Biochemist: The target is a DUF503 domain-containing protein: MNIGVLQFSLRLPESHSLKEKRMVVKSLVAQLHNRFNVSAAEVEDQDLWQSAVIGVACVSNDKQHTNEVLNKALAFATTFDLELVESNIEIIDY

The starting design, a 63-residue minibinder, is: SYFTDAELEAYGVKEFFEETKKADKKDGFSEEEVMDIANAVIRIFVKQQEARKAKKGKKANNQ

Modelled complex:
Amino acid sequence: MNIGVLQFSLRLPESHSLKEKRMVVKSLVAQLHNRFNVSAAEVEDQDLWQSAVIGVACVSNDKQHTNEVLNKALAFATTFDLELVESNIEIIDY
Amino acid sequence: SYFTDAELEAYGVKEFFEETKKADKKDGFSEEEVMDIANAVIRIFVKQQEARKAKKGKKANNQ
């Protein structure tokens, strides 16, 4: 069994309030969960209007599958009208 | 050992921890497994954050 954790940082330059940012983040997180069956939440910059850091986790028995899921989740996030700043994936045996 | 609620709040990861527990419960893991996995996920995340901060600090210090 392995655990994969994806962390990626976003900028939302068109967001002009915390409410607008949180609506976009909530939509992204809900779609990540629904589309990829992963856990996901905002993990940094929760109080910033134009910045968010998202954490995503996946558990499986196949390390290649975990890697594919997390990379597909990241690629899907880039289809949103937002700017990807940086990302990191780590997968460990558990 | 498990993260406390205070530690989860301090790292800003309480929601992530709870969502991870929910996901693993849906996958049929036991309550003990759910707690163990969710704590391991947070441990990996904190490690990633510390590595990212160290890398940025290393760039600032290296010429």
């Amino acid at each position: 069994m392995n655990i994969g954790v994806l962390q990626f940082s976003l900028r939302l330059p068109e967001s002009h309030s915390l409410k607008e940012k949180r609506m976009v983040v909530k939509s992204l997180v809900a779609q990540l969960h629904n589309r990829f069956n992963v856990s996901a939440a905002e993990v940094e910059d929760q109080d910033l209007w134009q910045s968010a850091v998202i954490g995503v986790a996946c558990v499986s028995n196949d390390k290649q599958h975990t890697n594919e899921v997390l990379n597909k989740a990241l690629a899907f996030a880039t289809t949103f009208d937002l700017e990807l700043v940086e990302s990191n994936i780590e997968i460990i045996d558990y | 050992s498990y993260f406390t609620d205070a530690e989860l709040e301090a790292y800003g990861v309480k929601e992530f921890f709870e969502e991870t527990k929910k996901a693993d419960k849906k996958d049929g893991f036991s309550e003990e497994e759910v707690m163990d996995i969710a704590n391991a996920v947070i441990r990996i995340f904190v490690k990633q954050q510390e590595a990212r901060k160290a890398k940025k600090g290393k760039k600032a210090n290296n010429q």

Where do they meet?

Structural biologist: Mainly on the target's strands. Binder helix 2 lies against target S39, A40, A41, V43 and G55 to A57, while helix 3 reaches target I3, V5, Q7, E44, E90, I92 and Y94. All structures and binding effects here are computed, not measured. Each design is built from and compared with the current lead, initially the starting sequence.

Biochemist: Which direction does binding move with F16W/F45N?

Structural biologist: Sharply downward, in the prediction. Binder F16 normally nestles among target A41, V43 and G55 to A57, and binder F45 against target Q7 and V43. No reliable pose emerges. Tryptophan may crowd its site, or asparagine may sacrifice nonpolar packing.

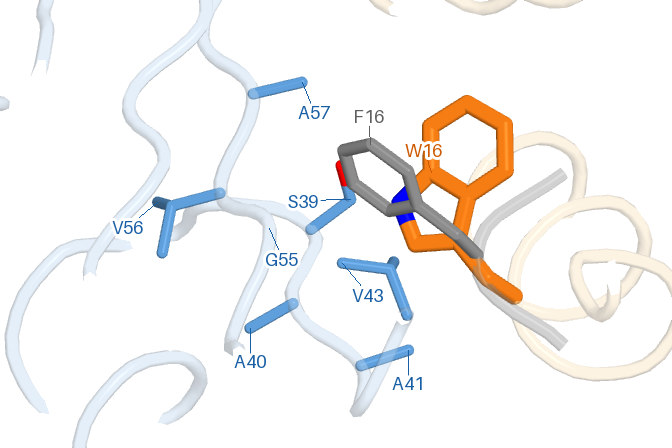
F16W overlaid on the earlier pose, with the old side chain gray, the new orange, and target residues, including A41, V43 and A57, blue. In every panel, a dashed line is a polar contact in that particular model; the text follows the consensus of the predictions, so the two can differ.

Biochemist: Does E19L/K56Q improve, impair or maintain binding?

Structural biologist: It is predicted to impair it. Binder L19 reaches target V38, A57 and V59, and binder position 56 stays unengaged. However, binder T20 and D36 lose hydrogen bonds to target S39 and Y94, perhaps outweighing the new packing.

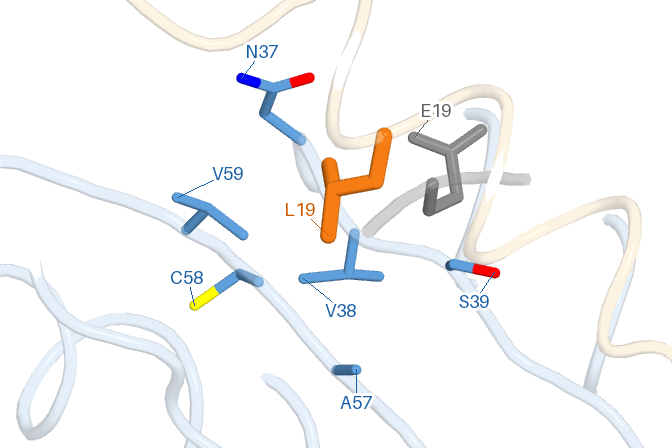
E19L near target V38, S39 and V59, with the old binder overlaid on the new pose.

Biochemist: Is binding diminished in G12S/I44Y?

Structural biologist: Yes, greatly, by prediction. The backbone of binder loop residue G12 normally hydrogen-bonds to target Q46, while binder I44 covers target I3, V5, E90 and I92. Without a dependable new pose, this design cannot separate the mutations.

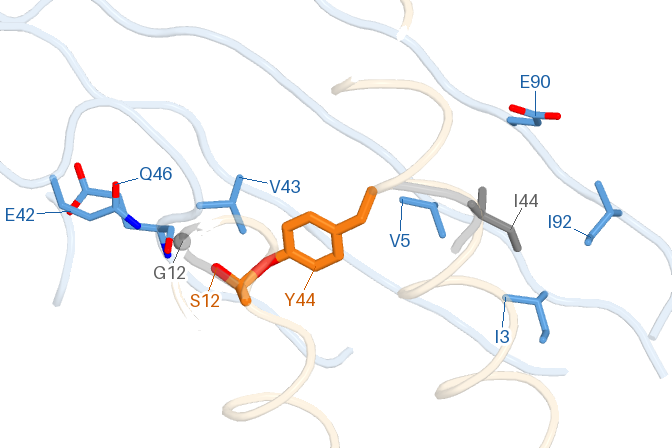
G12S/I44Y overlaid on the earlier pose near target V5, Q46 and I92.

Biochemist: What happens with E19K/V41I?

Structural biologist: Predicted binding gets much weaker, and placement becomes uncertain. Binder V41 rests on target A57, where an extra methyl group may not fit. E19K also reverses a charge beside target S39.

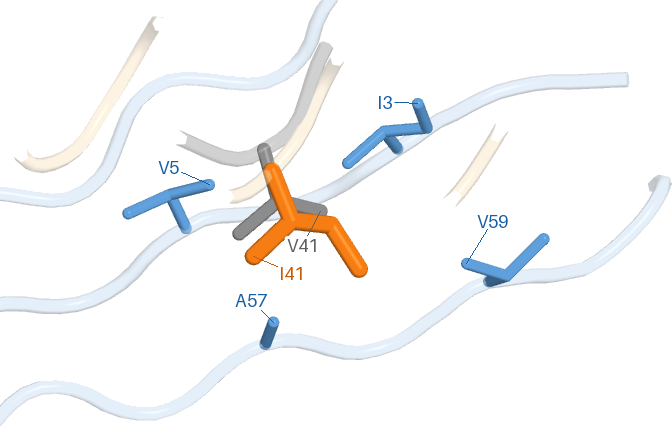
V41I beside target I3, V5, A57 and V59.

Biochemist: Might K26S/K47R bind more poorly?

Structural biologist: No, similar binding is expected. Binder R47 adds a salt bridge to target E90, while binder position 26 has no lasting contact either way. Competition from water may leave that bridge worth little.

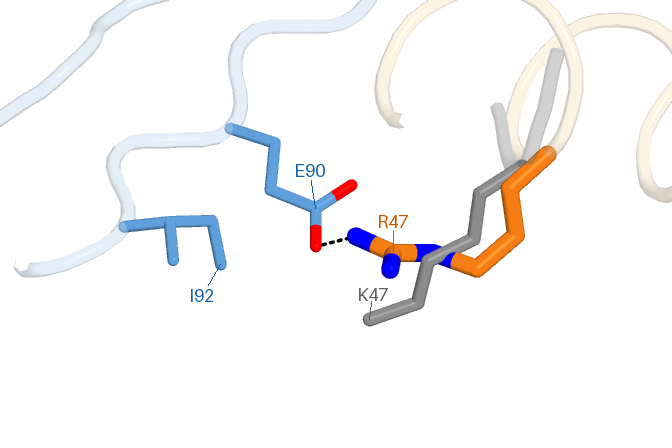
K47R beside target E90 and I92.

Biochemist: Which way does binding go with V41P/K47I?

Structural biologist: Far downward, the prediction says, with no trustworthy pose. Binder K47 has no stable contact to lose, but binder V41 meets target A57. Proline lacks a backbone hydrogen-bond donor and could distort helix 3 there.

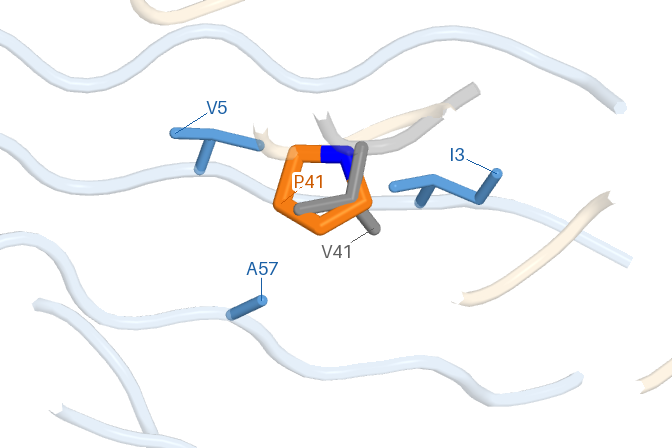
V41P overlaid on the earlier pose near target I3, V5 and A57.

Biochemist: What is your estimate for D27A/I44Y?

Structural biologist: Predicted binding improves, making this the current lead. Binder Y44 retains packing against target V5, E90 and I92 and adds a hydrogen bond to target N88. Binder A27 gives up a glancing contact with target N37, and binder F29 and I37 gain target V59. Credit cannot be divided, but tyrosine evidently can fit, casting suspicion on G12S earlier.

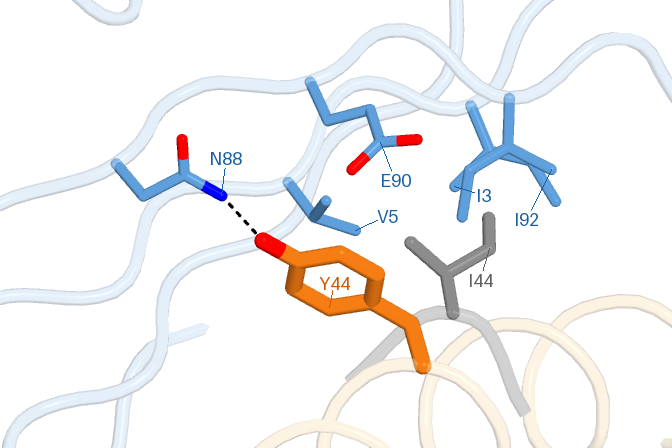
I44Y among target V5, N88, E90 and I92.

Biochemist: Does Q49L/R52H diminish binding?

Structural biologist: Yes, modelled binding falls. Binder L49 still touches target E44 but loses the hydrogen bond to target V43's backbone. The shorter binder H52 loses the salt bridge to target E44. These polar links probably help secure helix 3.

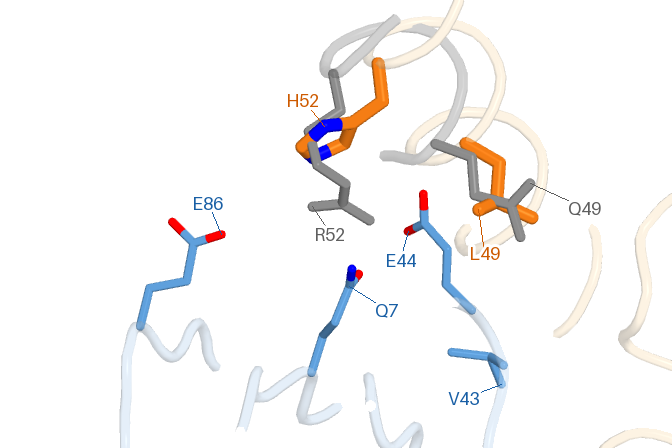
Q49L/R52H near target Q7, V43 and E44.

Biochemist: What if we go with E19D/I37V?

Structural biologist: Predicted binding is roughly unchanged. Binder D19 gains hydrogen bonds to target H33 and target A40's backbone, while the smaller binder V37 keeps target I3 and Y94 but loses target V59. The effects may cancel.

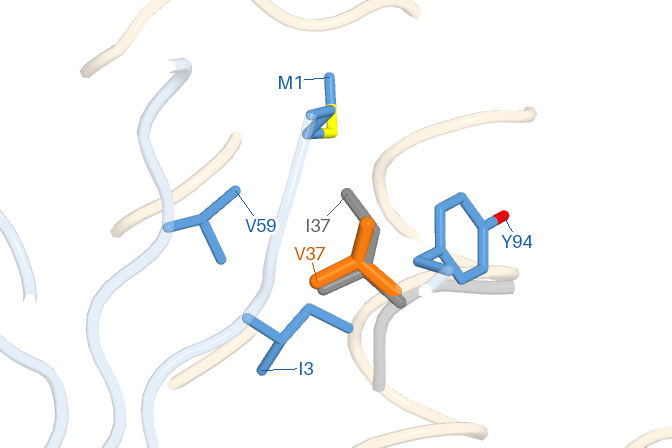
I37V near target I3, V59 and Y94.

Biochemist: Would you expect poorer binding from T20A/F45R?

Structural biologist: Yes, much poorer binding is expected, with no reliable placement. Alanine cannot keep binder T20's hydrogen bond to target S39. Arginine brings charge where binder F45 lies against target V5, L6, Q7 and G55, plausibly a poor match.

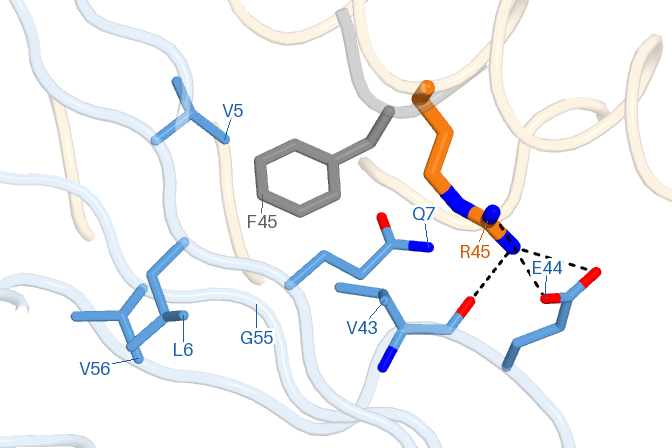
F45R near target V5, Q7 and G55.

Biochemist: Where does Y2F/Q49K move binding?

Structural biologist: Nowhere; the prediction stays flat. Binder position 2 remains off the interface. Binder K49, a hydrogen-bond donor like glutamine, preserves the contacts with target E44 and target V43's backbone.

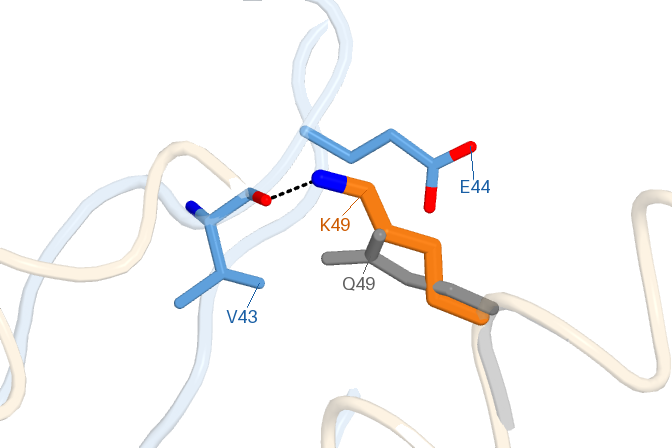
Q49K beside target V43 and E44.

Biochemist: Does F45Q/R52K help, hurt or maintain binding?

Structural biologist: It is expected to hurt greatly, and no credible pose forms. Binder position 45 again turns polar beside target V5, although lysine might also weaken binder R52's salt bridge to target E44.

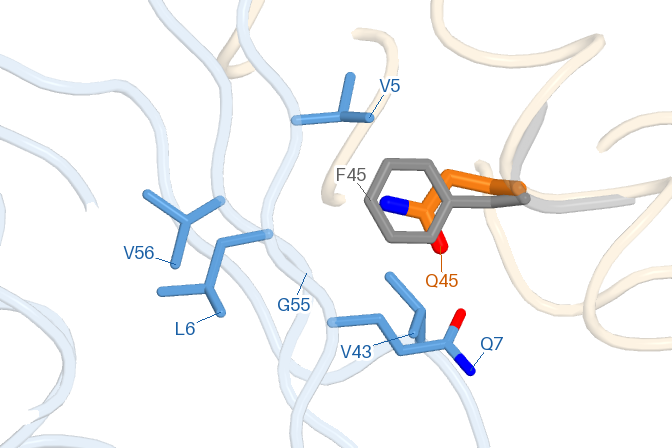
F45Q overlaid on the earlier pose near target V5, Q7 and V43.

Biochemist: Is binding diminished with T20L/Q49K?

Structural biologist: No, it is predicted to hold level. Binder L20 and K49 touch target S39 and E44 respectively, without the former hydrogen bonds. Those bonds appear replaceable, which suggests R52H as the liability in Q49L/R52H.

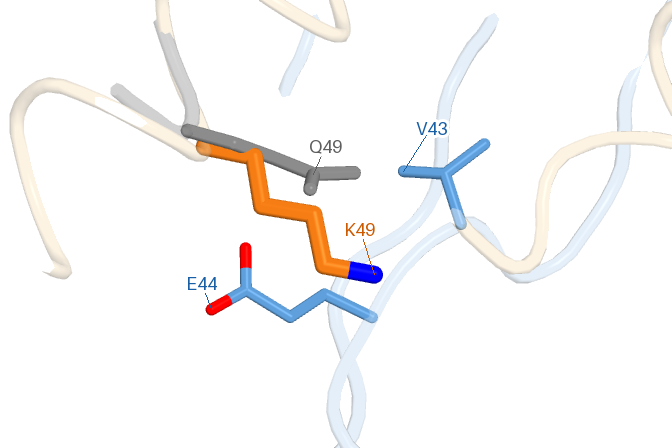
Q49K near target V43 and E44.

Biochemist: What happens to binding with F16Y/E33R?

Structural biologist: It gets far weaker in the model. Binder Y16 hydrogen-bonds to target A57's backbone but loses packing against target V43 and G55 to A57. Binder position 33 only grazes the target before and after, so I suspect the added hydroxyl unseats the ring.

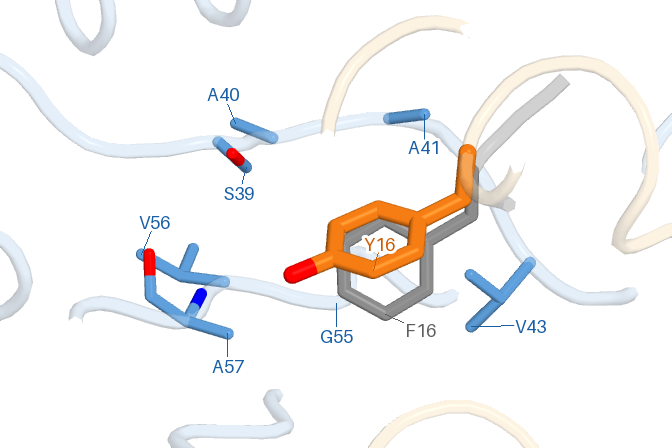
F16Y among target A41, V43, G55 and A57.

Biochemist: Might G12Y/F16H bind less well?

Structural biologist: Yes, a large loss is expected, and the pose is unresolved. Tyrosine adds bulk to the binder loop near target Q46, and histidine offers a smaller, more polar ring to target A41 and V43. Either could be responsible.

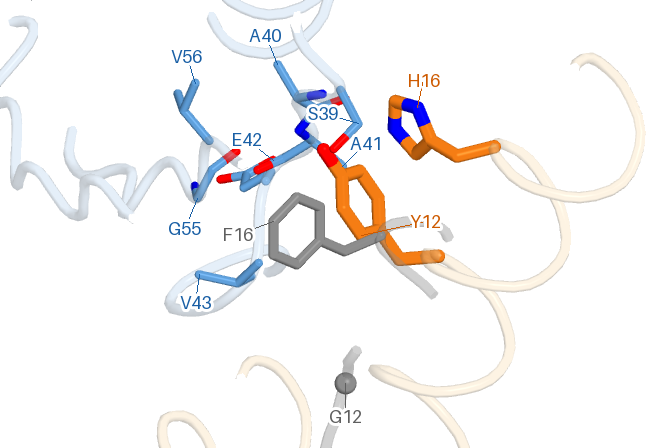
G12Y/F16H overlaid on the earlier pose near target A41, V43 and G55.

Biochemist: Which direction does G12F/E15M take binding?

Structural biologist: Steeply downward, as computed. The pose shifts: binder F12 settles on target A41 and V43 without the bond to target Q46, and binder position 15 moves from target A41 to S39. Binder V13 and F16 lose packing, perhaps displaced by the new ring.

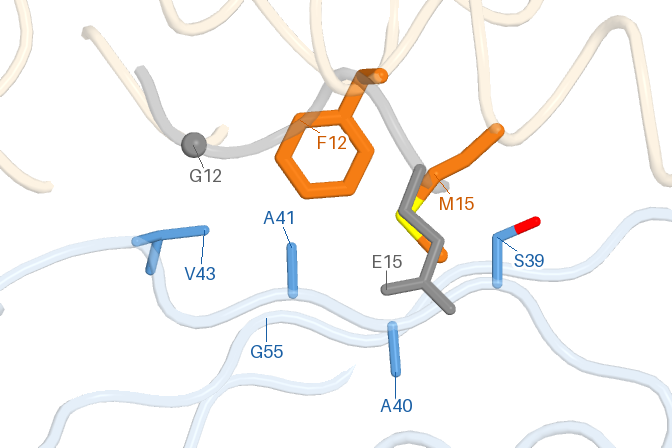
G12F/E15M near target S39, A41 and V43, with the old binder overlaid on the new pose.

Biochemist: Does A40R/K55R improve, impair or maintain binding?

Structural biologist: It is predicted to improve binding, and becomes the current lead. Binder A40 only brushes target I3 and I92, whereas R40 lies against target I3 and Y94. Binder position 55 makes no persistent contact, so arginine's longer reach at 40 is the likelier, though untested, explanation.

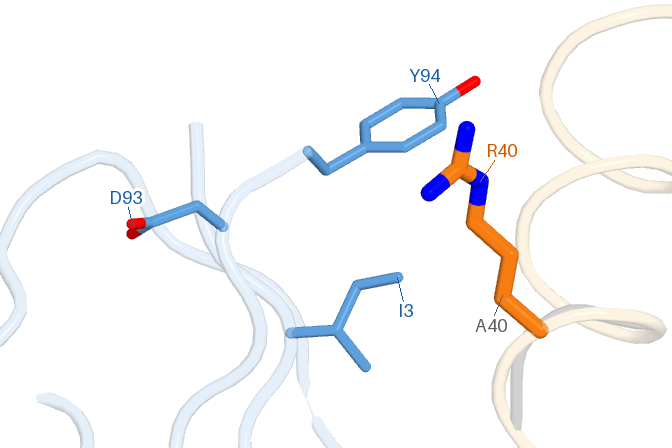
A40R beside target I3, D93 and Y94.

Biochemist: Is binding reduced in G12M/R40F?

Structural biologist: Yes, the predicted drop is large. Binder F40 keeps target I3 and Y94 and adds target I92. Binder M12, however, loses the bond to target Q46 and takes over target V43 from binder V13. That resemblance to G12F points toward losing glycine as the problem.

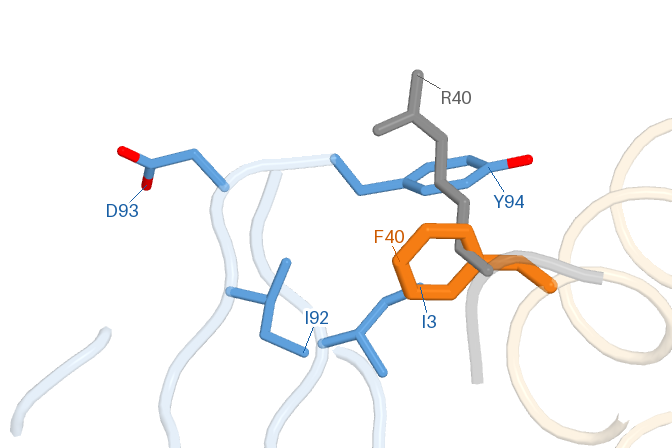
R40F beside target I3, I92 and Y94.

Biochemist: What happens if we choose A23L/F45I?

Structural biologist: Predicted binding improves, and this becomes the current lead. Binder A23 scarcely reaches target S39, while L23 covers target N37, V38 and S39. Binder I45 loses target L6 and G55 but keeps target V5, Q7 and V43, suggesting a nonpolar side chain suffices without a ring. Binder R52 gains a hydrogen bond to target Q7, and binder R55 a salt bridge to target E86. The two mutations' contributions remain entangled.

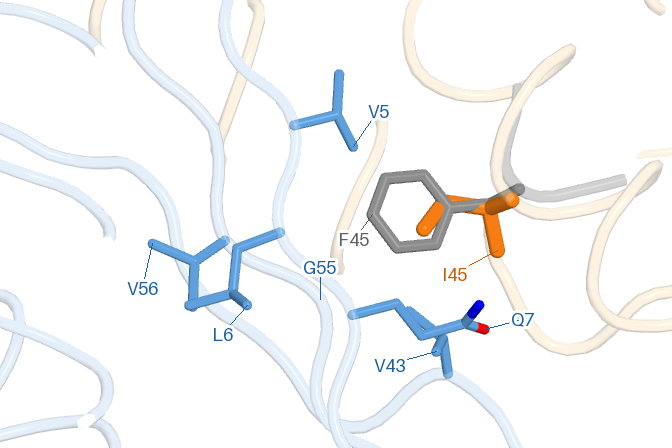
F45I near target V5, Q7 and V43.

Biochemist: Which design ranks highest overall?

Structural biologist: The one carrying A23L/D27A/A40R/I44Y/F45I/K55R, predicted to bind far better than the start, with a confidently modelled interface: SYFTDAELEAYGVKEFFEETKKLDKKAGFSEEEVMDIANRVIRYIVKQQEARKARKGKKANNQ

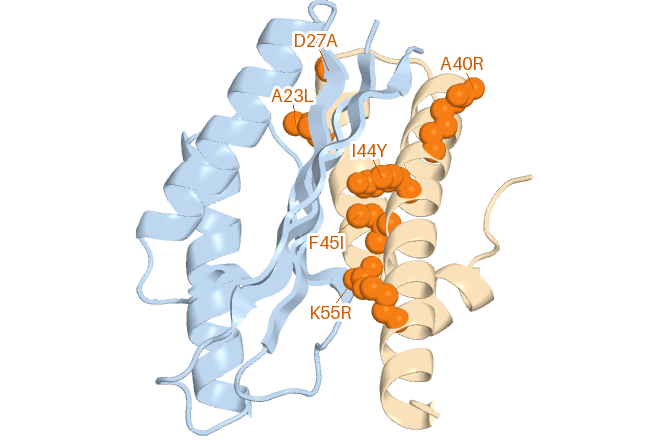
The final complex, with the target pale blue, the binder pale orange and side chains differing from the start as orange spheres.

Biochemist: What does this target want from a binder?

Structural biologist: The predictions favor nonpolar packing across its strands, bordered by polar links, though paired mutations make each preference an inference. On the binder, they favor glycine at 12, bonding through its backbone to target Q46, and phenylalanine at 16, seated among target A41, V43 and G55 to A57. Leucine at 23 extends helix 2's coverage.

Along binder helix 3, they favor a long side chain such as arginine at 40, compact valine at 41, tyrosine at 44, a hydrophobic residue such as isoleucine at 45, and arginine at 52 to pair with target E44. Binder positions 20 and 49 appear more forgiving.

They disfavor side chains at binder position 12, larger or more polar rings at 16, proline or extra bulk at 41, and polar or charged residues at 45. New contacts look most useful when they leave the seating of binder G12 and F16 undisturbed.